# Side-chain swaps in a minibinder against a DUF1871 protein

The target is a DUF1871 family protein from Desertihabitans.

Target sequence: MVRISATPPGRGPAQQIVRAGLQRWDPIGSIRAGGPADEYDDLVEPVLETAASGAGAETLGSALRQVLRSDYGLSRPEGECVDVARDVLEGLHAGRHLPPPGTTEPAPEDSGTGFVRG

Starting binder: RYFKFFEWVLKNFPGDEDFVKSQLKIIVDMEPEFFYKNAQEILGDKELTEKLYKIWLKIRKELQ

Backbone model:
């Protein structure tokens, strides 16, 4: 279950990438119809937090599908939601807003966390 | 949290029924239970909700 409140939504570069992806998708048609420009803004931070936690496209897409059902009463194919999630994740990686996969910092030592003696 | 398009449209019901009808065409795929429950929360009036629901169901039937 994706949640939470973010205030104010849509402010940072990462948030704008997510917002743009949700608006391009516009699963309700609200943006295309001239409706509220902030329609999906409450989803921006939950999506970003889920992506930042390391979720892949399948997990994030499943969460998007659940939110459509719970918040908008709409059913969309899982594959559509996964494709949107993938596009958002790609944008976040390209903008360097997520850690690269497989990146590990080798600590040369110390800040007191190493076992140099022992 | 809240479906902002739905609230925006329903603020105009029953006062601007033609506008409301034109916008309801966009959400014909909404689940009927979701429509009714959320319309009732927004309108706060069972009679208005029933009127709106009948209008929406007719639009859905016409667009199938």
């Amino acid at each position: 279950m994706v949640r939470i409140s973010a205030t104010p939504p849509g402010r940072g570069p990462a948030q704008q990438i997510v917002r743009a992806g949700l608006q391009r998708w516009d699963p309700i048609g609200s943006i295309r119809a001239g409706g509220p420009a902030d329609e999906y803004d409450d989803l921006v931070e939950p999506v970003l937090e889920t992506a930042a936690s390391g979720a892949g496209a399948e997990t994030l897409g499943s969460a998007l599908r659940q939110v459509l059902r719970s918040d908008y009463g709409l059913s969309r194919p899982e594959g559509e939601c996964v494709d949107v999630a993938r596009d958002v994740l790609e944008g976040l990686h390209a903008g360097r807003h997520l850690p690269p996969p497989g990146t590990t910092e080798p600590a040369p030592e110390d800040s007191g966390t190493g076992f140099v003696r022992g | 949290r809240y479906f902002k398009f739905f609230e925006w449209v329903l603020k105009n019901f029953p006062g601007d029924e033609d506008f409301v009808k034109s916008q309801l065409k966009i959400i014909v795929d909404m689940e009927p239970e979701f429509f009714y429950k959320n319309a009732q929360e927004i309108l706060g009036d069972k009679e208005l909700t029933e009127k709106l629901y009948k209008i929406w169901l007719k639009i859905r039937k016409e667009l199938q």

All structures and binding outcomes here are computed predictions, not measurements.

## 1. I26V+K54N

Binder Ile26, in helix 2, rests on target Gly29, while Lys54, in helix 4, has no lasting target contact. What do these two swaps do?

Prediction: Computed binding goes up, making this design the running best. Val26 still meets Gly29 and Asn54 finds no partner, so the contacts do not explain the gain, and neither swap can be credited alone.

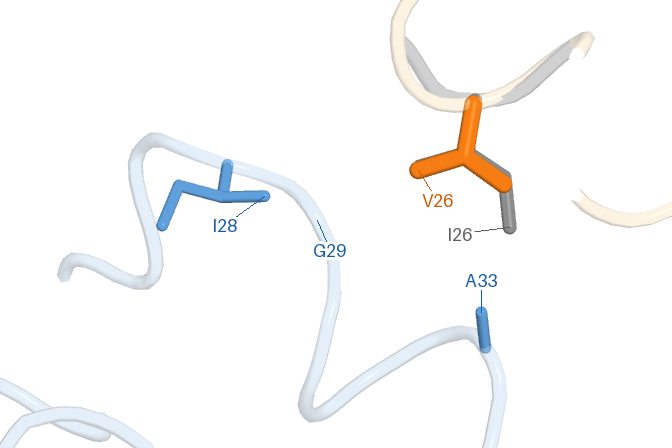
I26V near target Ile28, Gly29 and Ala33, with the old side chain gray, the new one orange and target residues blue. Only one of the repeated predictions is pictured each time, with dashes for its possible hydrogen bonds; the discussion ignores those that don't recur across predictions.

## 2. F5Y

In binder helix 1, Phe5 lies against target Ser30 and Pro36, and its backbone hydrogen-bonds to Glu39. What does adding a hydroxyl do?

Prediction: The swap is computed to be favorable and is kept. Tyr5 retains those contacts and adds target Gly35, suggesting that the longer side chain covers this loop better.

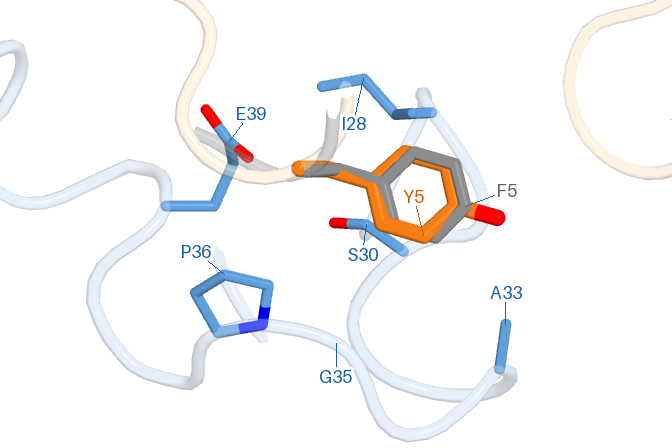
F5Y beside target Ser30, Gly35, Pro36 and Glu39.

## 3. M30P

Met30, in a binder loop, touches target Gly73. How does proline fare there?

Prediction: Computed binding goes down sharply, and Met30 stays. The binder can no longer be placed reliably, perhaps because proline both shortens the side chain and constrains the loop.

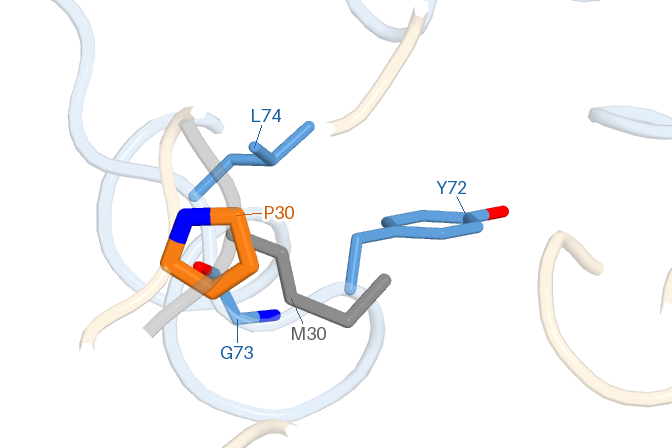
M30P, overlaid on the earlier design's pose, near target Tyr72, Gly73 and Leu74.

## 4. R1Y+E31R

Binder Arg1 touches target Asp42 and Asp71, and binder loop residue Glu31 shares a backbone hydrogen bond with target Gly73. What happens when both change?

Prediction: The pair is computed to be strongly unfavorable and is dropped. No dependable binding pose emerges. Removing a positive charge beside two aspartates may hurt, but either swap could be responsible.

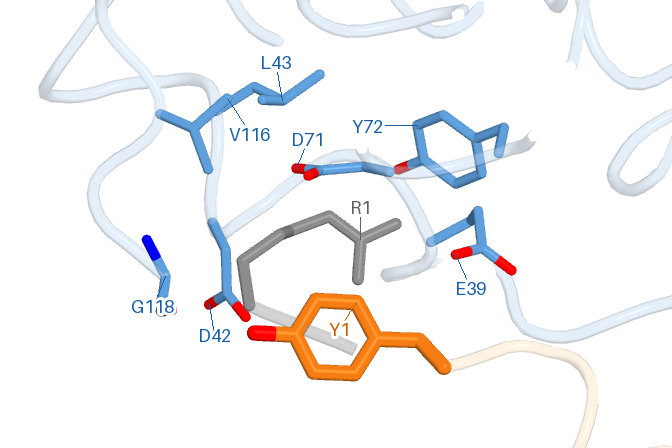
R1Y, overlaid on the earlier design's pose, near target Glu39, Asp42 and Asp71.

## 5. F3P

Binder Phe3, in the loop just before helix 1, sits against target Ile28 and Tyr72. What follows from a smaller, more rigid residue?

Prediction: Computed binding goes up, and Pro3 joins the running best. It keeps both partners, while binder Tyr5 gains target Ala33 and binder Ile27 gains target Ile28. Proline may steady the start of the helix and let its neighbors settle closer.

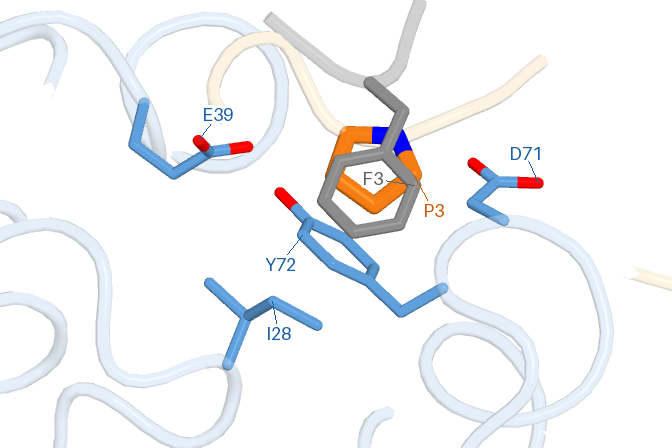
F3P against target Ile28 and Tyr72.

## 6. F34Y

Phe34, in binder helix 3, lies across target Asp71, Tyr72 and Gly73. How does this ring take a hydroxyl?

Prediction: The swap is computed to be very unfavorable, so Phe34 remains. Tyr34 keeps the packing and hydrogen-bonds to the backbone of Asp71 and Tyr72. Binder Val26 also reaches target Ala33, and binder Glu31 bonds to target Ser75. These added contacts leave the loss unexplained.

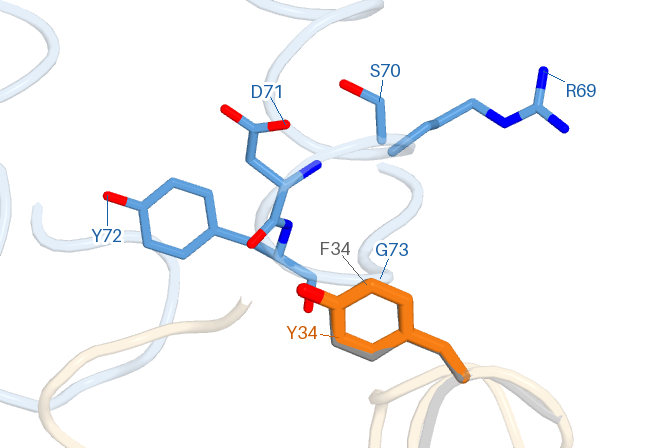
F34Y beside target Asp71, Tyr72 and Gly73.

## 7. W8Q

Binder Trp8, in helix 1, covers target Gly34, Gly35 and Pro36. What does glutamine do in its place?

Prediction: Computed binding goes down, and Trp8 is retained. Gln8 only grazes Gly35 and Pro36. Despite gains at binder Val26 and Glu31, Lys4 loses target Pro36 and Ile27 loses target Ile28. A broad ring probably suits this glycine-rich loop better than a flexible polar chain.

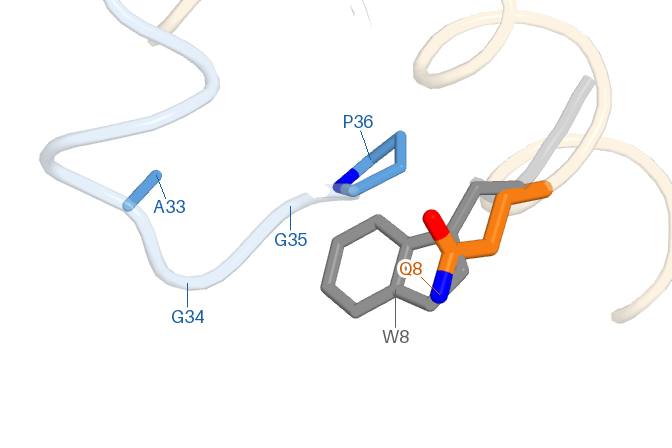
W8Q next to target Gly34, Gly35 and Pro36.

## 8. K4A+Q23Y

Lys4, in binder helix 1, touches target Pro36, Asp38 and Glu39, with a backbone hydrogen bond to Glu39 and a salt bridge to Asp42. Binder Gln23, in helix 2, brushes target Ala33. What comes of replacing both?

Prediction: Computed binding goes down steeply, and neither swap is kept. The binder's placement becomes uncertain. Losing lysine's charge at an acidic patch is a plausible cause, though K4A is not tested alone.

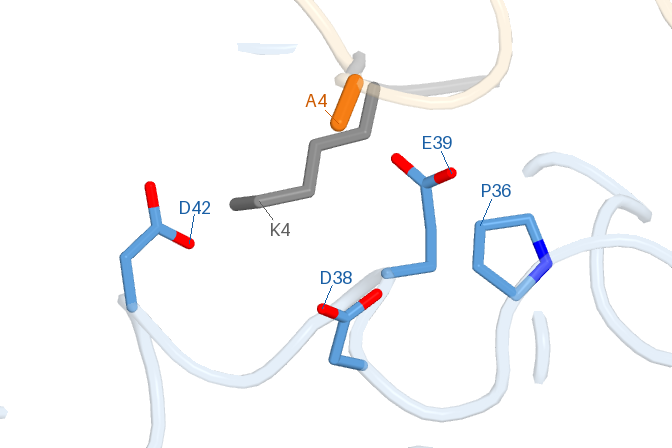
K4A near target Pro36, Asp38, Glu39 and Asp42.

## 9. E41I

Binder Glu41, in helix 3, makes no consistent contact with the target. Does a hydrophobic replacement matter?

Prediction: This design is computed to be favorable and becomes the running best. Ile41 has no steady partner either, but binder Val26 gains target Ala33 while binder Trp8 loses target Gly34. The effect may be indirect, through the packing of the binder's own helices.

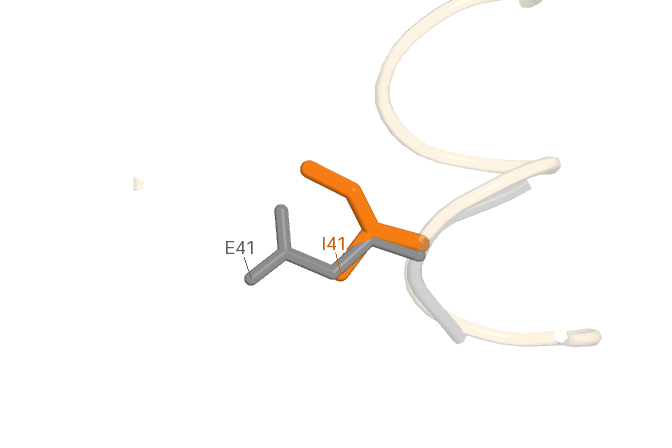
E41I, with no target residue close enough to draw.

## 10. M30I

Binder Met30 still leans on target Gly73. How does a branched side chain compare?

Prediction: Isoleucine is computed to be unfavorable and is not adopted. It meets target Ile28 and Leu74 instead of Gly73. Binder Trp8 regains target Gly34, but binder Tyr5 loses target Gly35. Branching may prevent the fit that flexible methionine achieves.

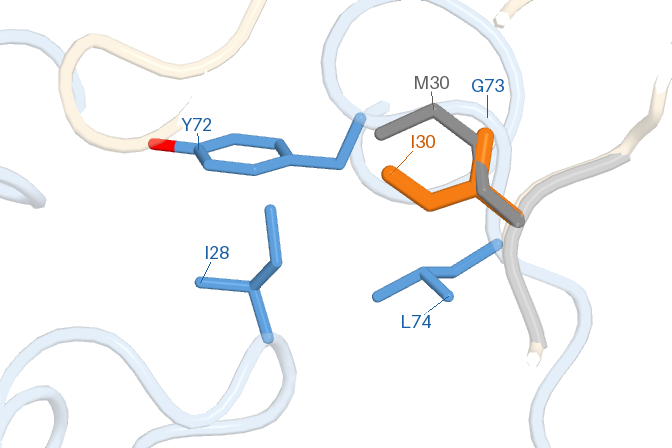
M30I among target Ile28, Gly73 and Leu74.

## 11. F34L

The ring of binder Phe34 spans target Asp71 through Gly73. What if it becomes leucine, hydrophobic but not aromatic?

Prediction: Computed binding goes down by a wide margin, leaving Phe34 in place. No trustworthy arrangement of the complex is found. Leucine probably cannot match a flat ring against this stretch of backbone.

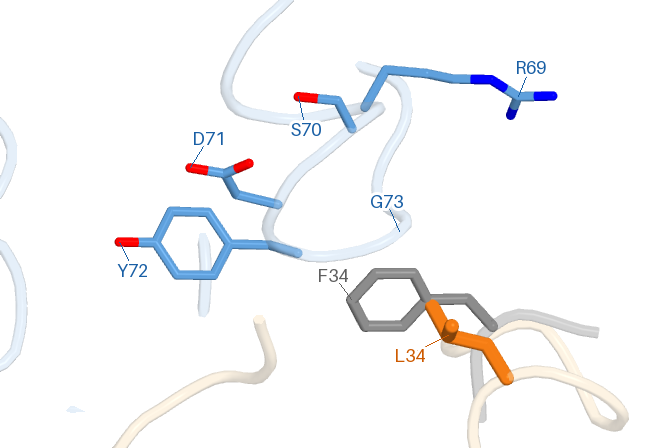
F34L near target Asp71, Tyr72 and Gly73.

## 12. K51R

Lys51, in binder helix 4, has no regular target partner. What does arginine change?

Prediction: Computed binding is about level, and the running best keeps Lys51. Arg51 carries the same charge and also lacks a partner, which likely accounts for the similar result.

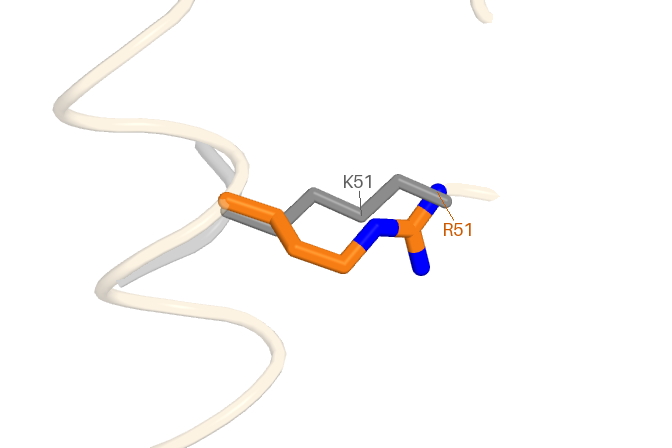
K51R, with no target residue within drawing range.

## 13. F34K

Binder Phe34 offers target Asp71, Tyr72 and Gly73 an uncharged ring. How does lysine fare near that aspartate?

Prediction: It is computed to be highly unfavorable and is discarded. Lys34 merely skims target Ser70 and Gly73, and binder Ile27 loses target Ile28. A new salt bridge from binder Asp29 to target Arg76 apparently cannot make up for the lost packing.

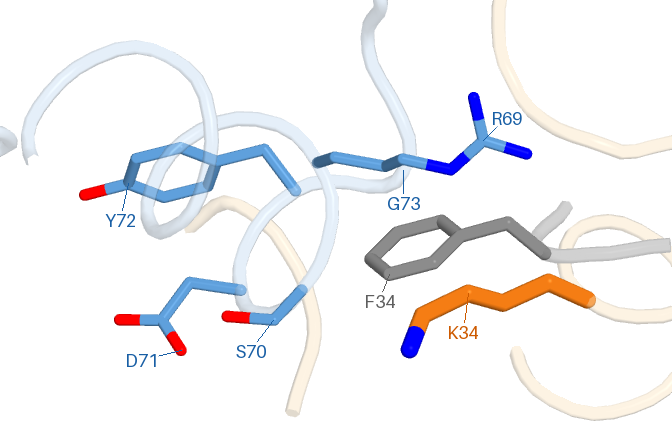
F34K near target Ser70, Asp71, Tyr72 and Gly73.

## 14. I27A

In helix 2, binder Ile27 presses against target Ile28. What is the effect of trimming it to alanine?

Prediction: Computed binding goes down a long way, so Ile27 stays. Ala27 holds no target contact, and binder Val26 loses target Ala33, although binder Trp8 regains target Gly34. The hydrophobic contact between the isoleucines seems to help seat helix 2.

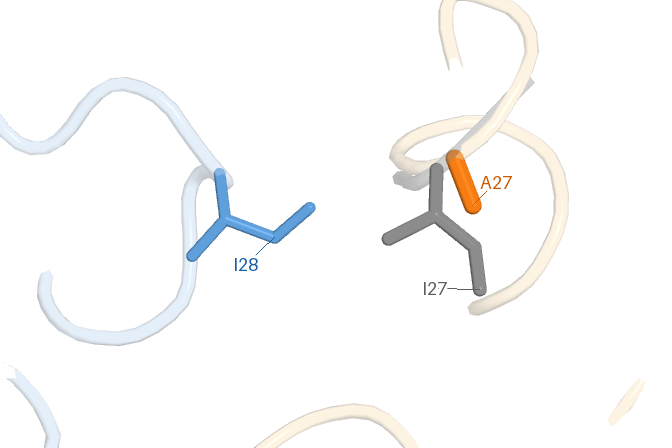
I27A opposite target Ile28.

## 15. P3F

Binder Pro3 contacts target Ile28 and Tyr72. What does restoring phenylalanine do in the current running best?

Prediction: The reversal is computed to be strongly unfavorable, and Pro3 is retained. Phe3 adds target Glu39, but binder Ile27 loses target Ile28. Binder Arg1 gives up a salt bridge with target Asp42 and approaches the like-charged target Arg117. The bulky ring may displace its neighbors.

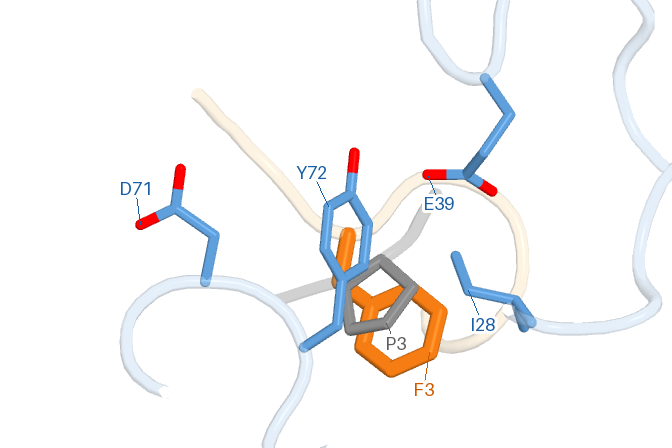
P3F beside target Ile28, Glu39 and Tyr72.

## 16. V26L

Binder Val26 sits on target Gly29 and Ala33. What happens with the longer leucine?

Prediction: Computed binding is essentially unchanged, and Val26 stays. Leu26 keeps only a faint contact with Ala33. Binder Tyr5 trades target Gly35 for Ile28, and binder Trp8 picks up target Gly34, so the shifts may cancel.

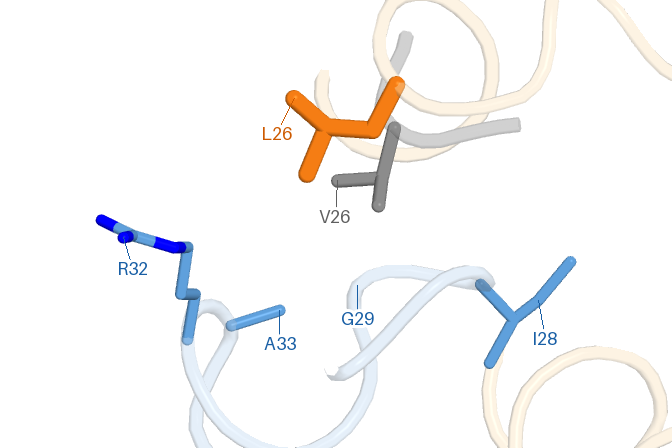
V26L near target Gly29, Arg32 and Ala33.

## 17. M30L

Binder Met30 meets target Gly73 with an unbranched chain. How does leucine, which branches farther out than isoleucine, perform?

Prediction: Computed binding goes down heavily, and methionine remains. Leu30 touches target Leu74 rather than Gly73, while binder Trp8 regains target Gly34. Both branched replacements lose Gly73, suggesting that shape matters here beyond hydrophobicity.

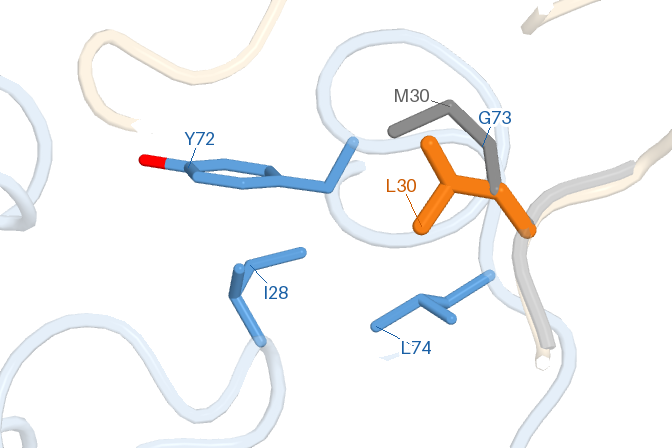
M30L near target Gly73 and Leu74.

## 18. F34Y

Binder Phe34 still covers target Asp71, Tyr72 and Gly73. How does tyrosine fare now that the binder carries Ile41?

Prediction: The swap is computed to be unfavorable, by a smaller margin than in design 6, and is not kept. Tyr34 again preserves the packing and bonds to the backbone of Asp71 and Tyr72. The contacts show no cause, though stripping water from the hydroxyl might cost more than those bonds return.

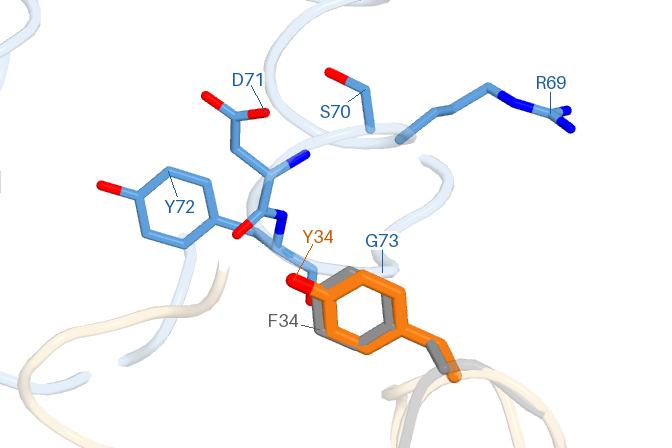
F34Y against target Asp71, Tyr72 and Gly73.

## The overall best design

The best design carries F3P+F5Y+I26V+E41I+K54N. Its computed binding is far better than that of the starting binder, and its interface is predicted with confidence.

Final binder: RYPKYFEWVLKNFPGDEDFVKSQLKVIVDMEPEFFYKNAQIILGDKELTEKLYNIWLKIRKELQ

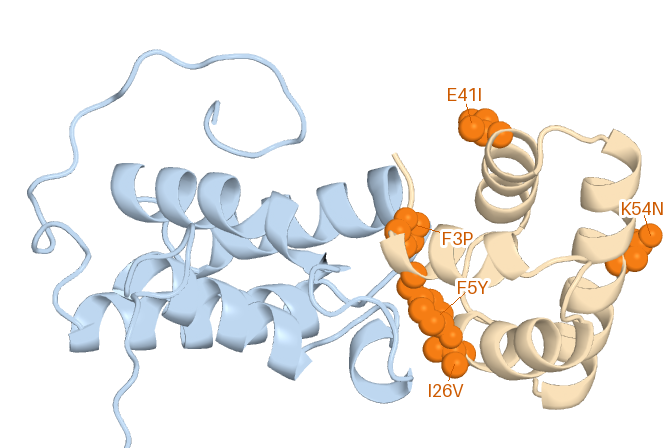
The final complex, with the target pale blue, the binder pale orange and side chains that differ from the start as orange spheres.

## What this target wants from a binder

Along the target's Asp71 to Gly73 stretch, the predictions favor phenylalanine at binder position 34 and unbranched methionine at 30, beside Glu31's backbone hydrogen bond. At target Ile28, they favor compact proline at binder position 3 and hydrophobic isoleucine at 27. Over target Gly35 and Pro36, they favor the large aromatic rings of binder Tyr5 and Trp8.

Binder Arg1 and Lys4 both pair with target Asp42, so positive charge there looks worth keeping, although each is changed only alongside another swap. Binder position 26 accepts valine or leucine, and isoleucine is favored over glutamate at 41 without steady target contact.

The predictions argue against proline or branched residues at binder position 30, tyrosine, leucine or lysine at 34, a bulky ring at 3, and smaller side chains at 8 or 27. As F34Y shows, extra hydrogen bonds need not improve computed binding.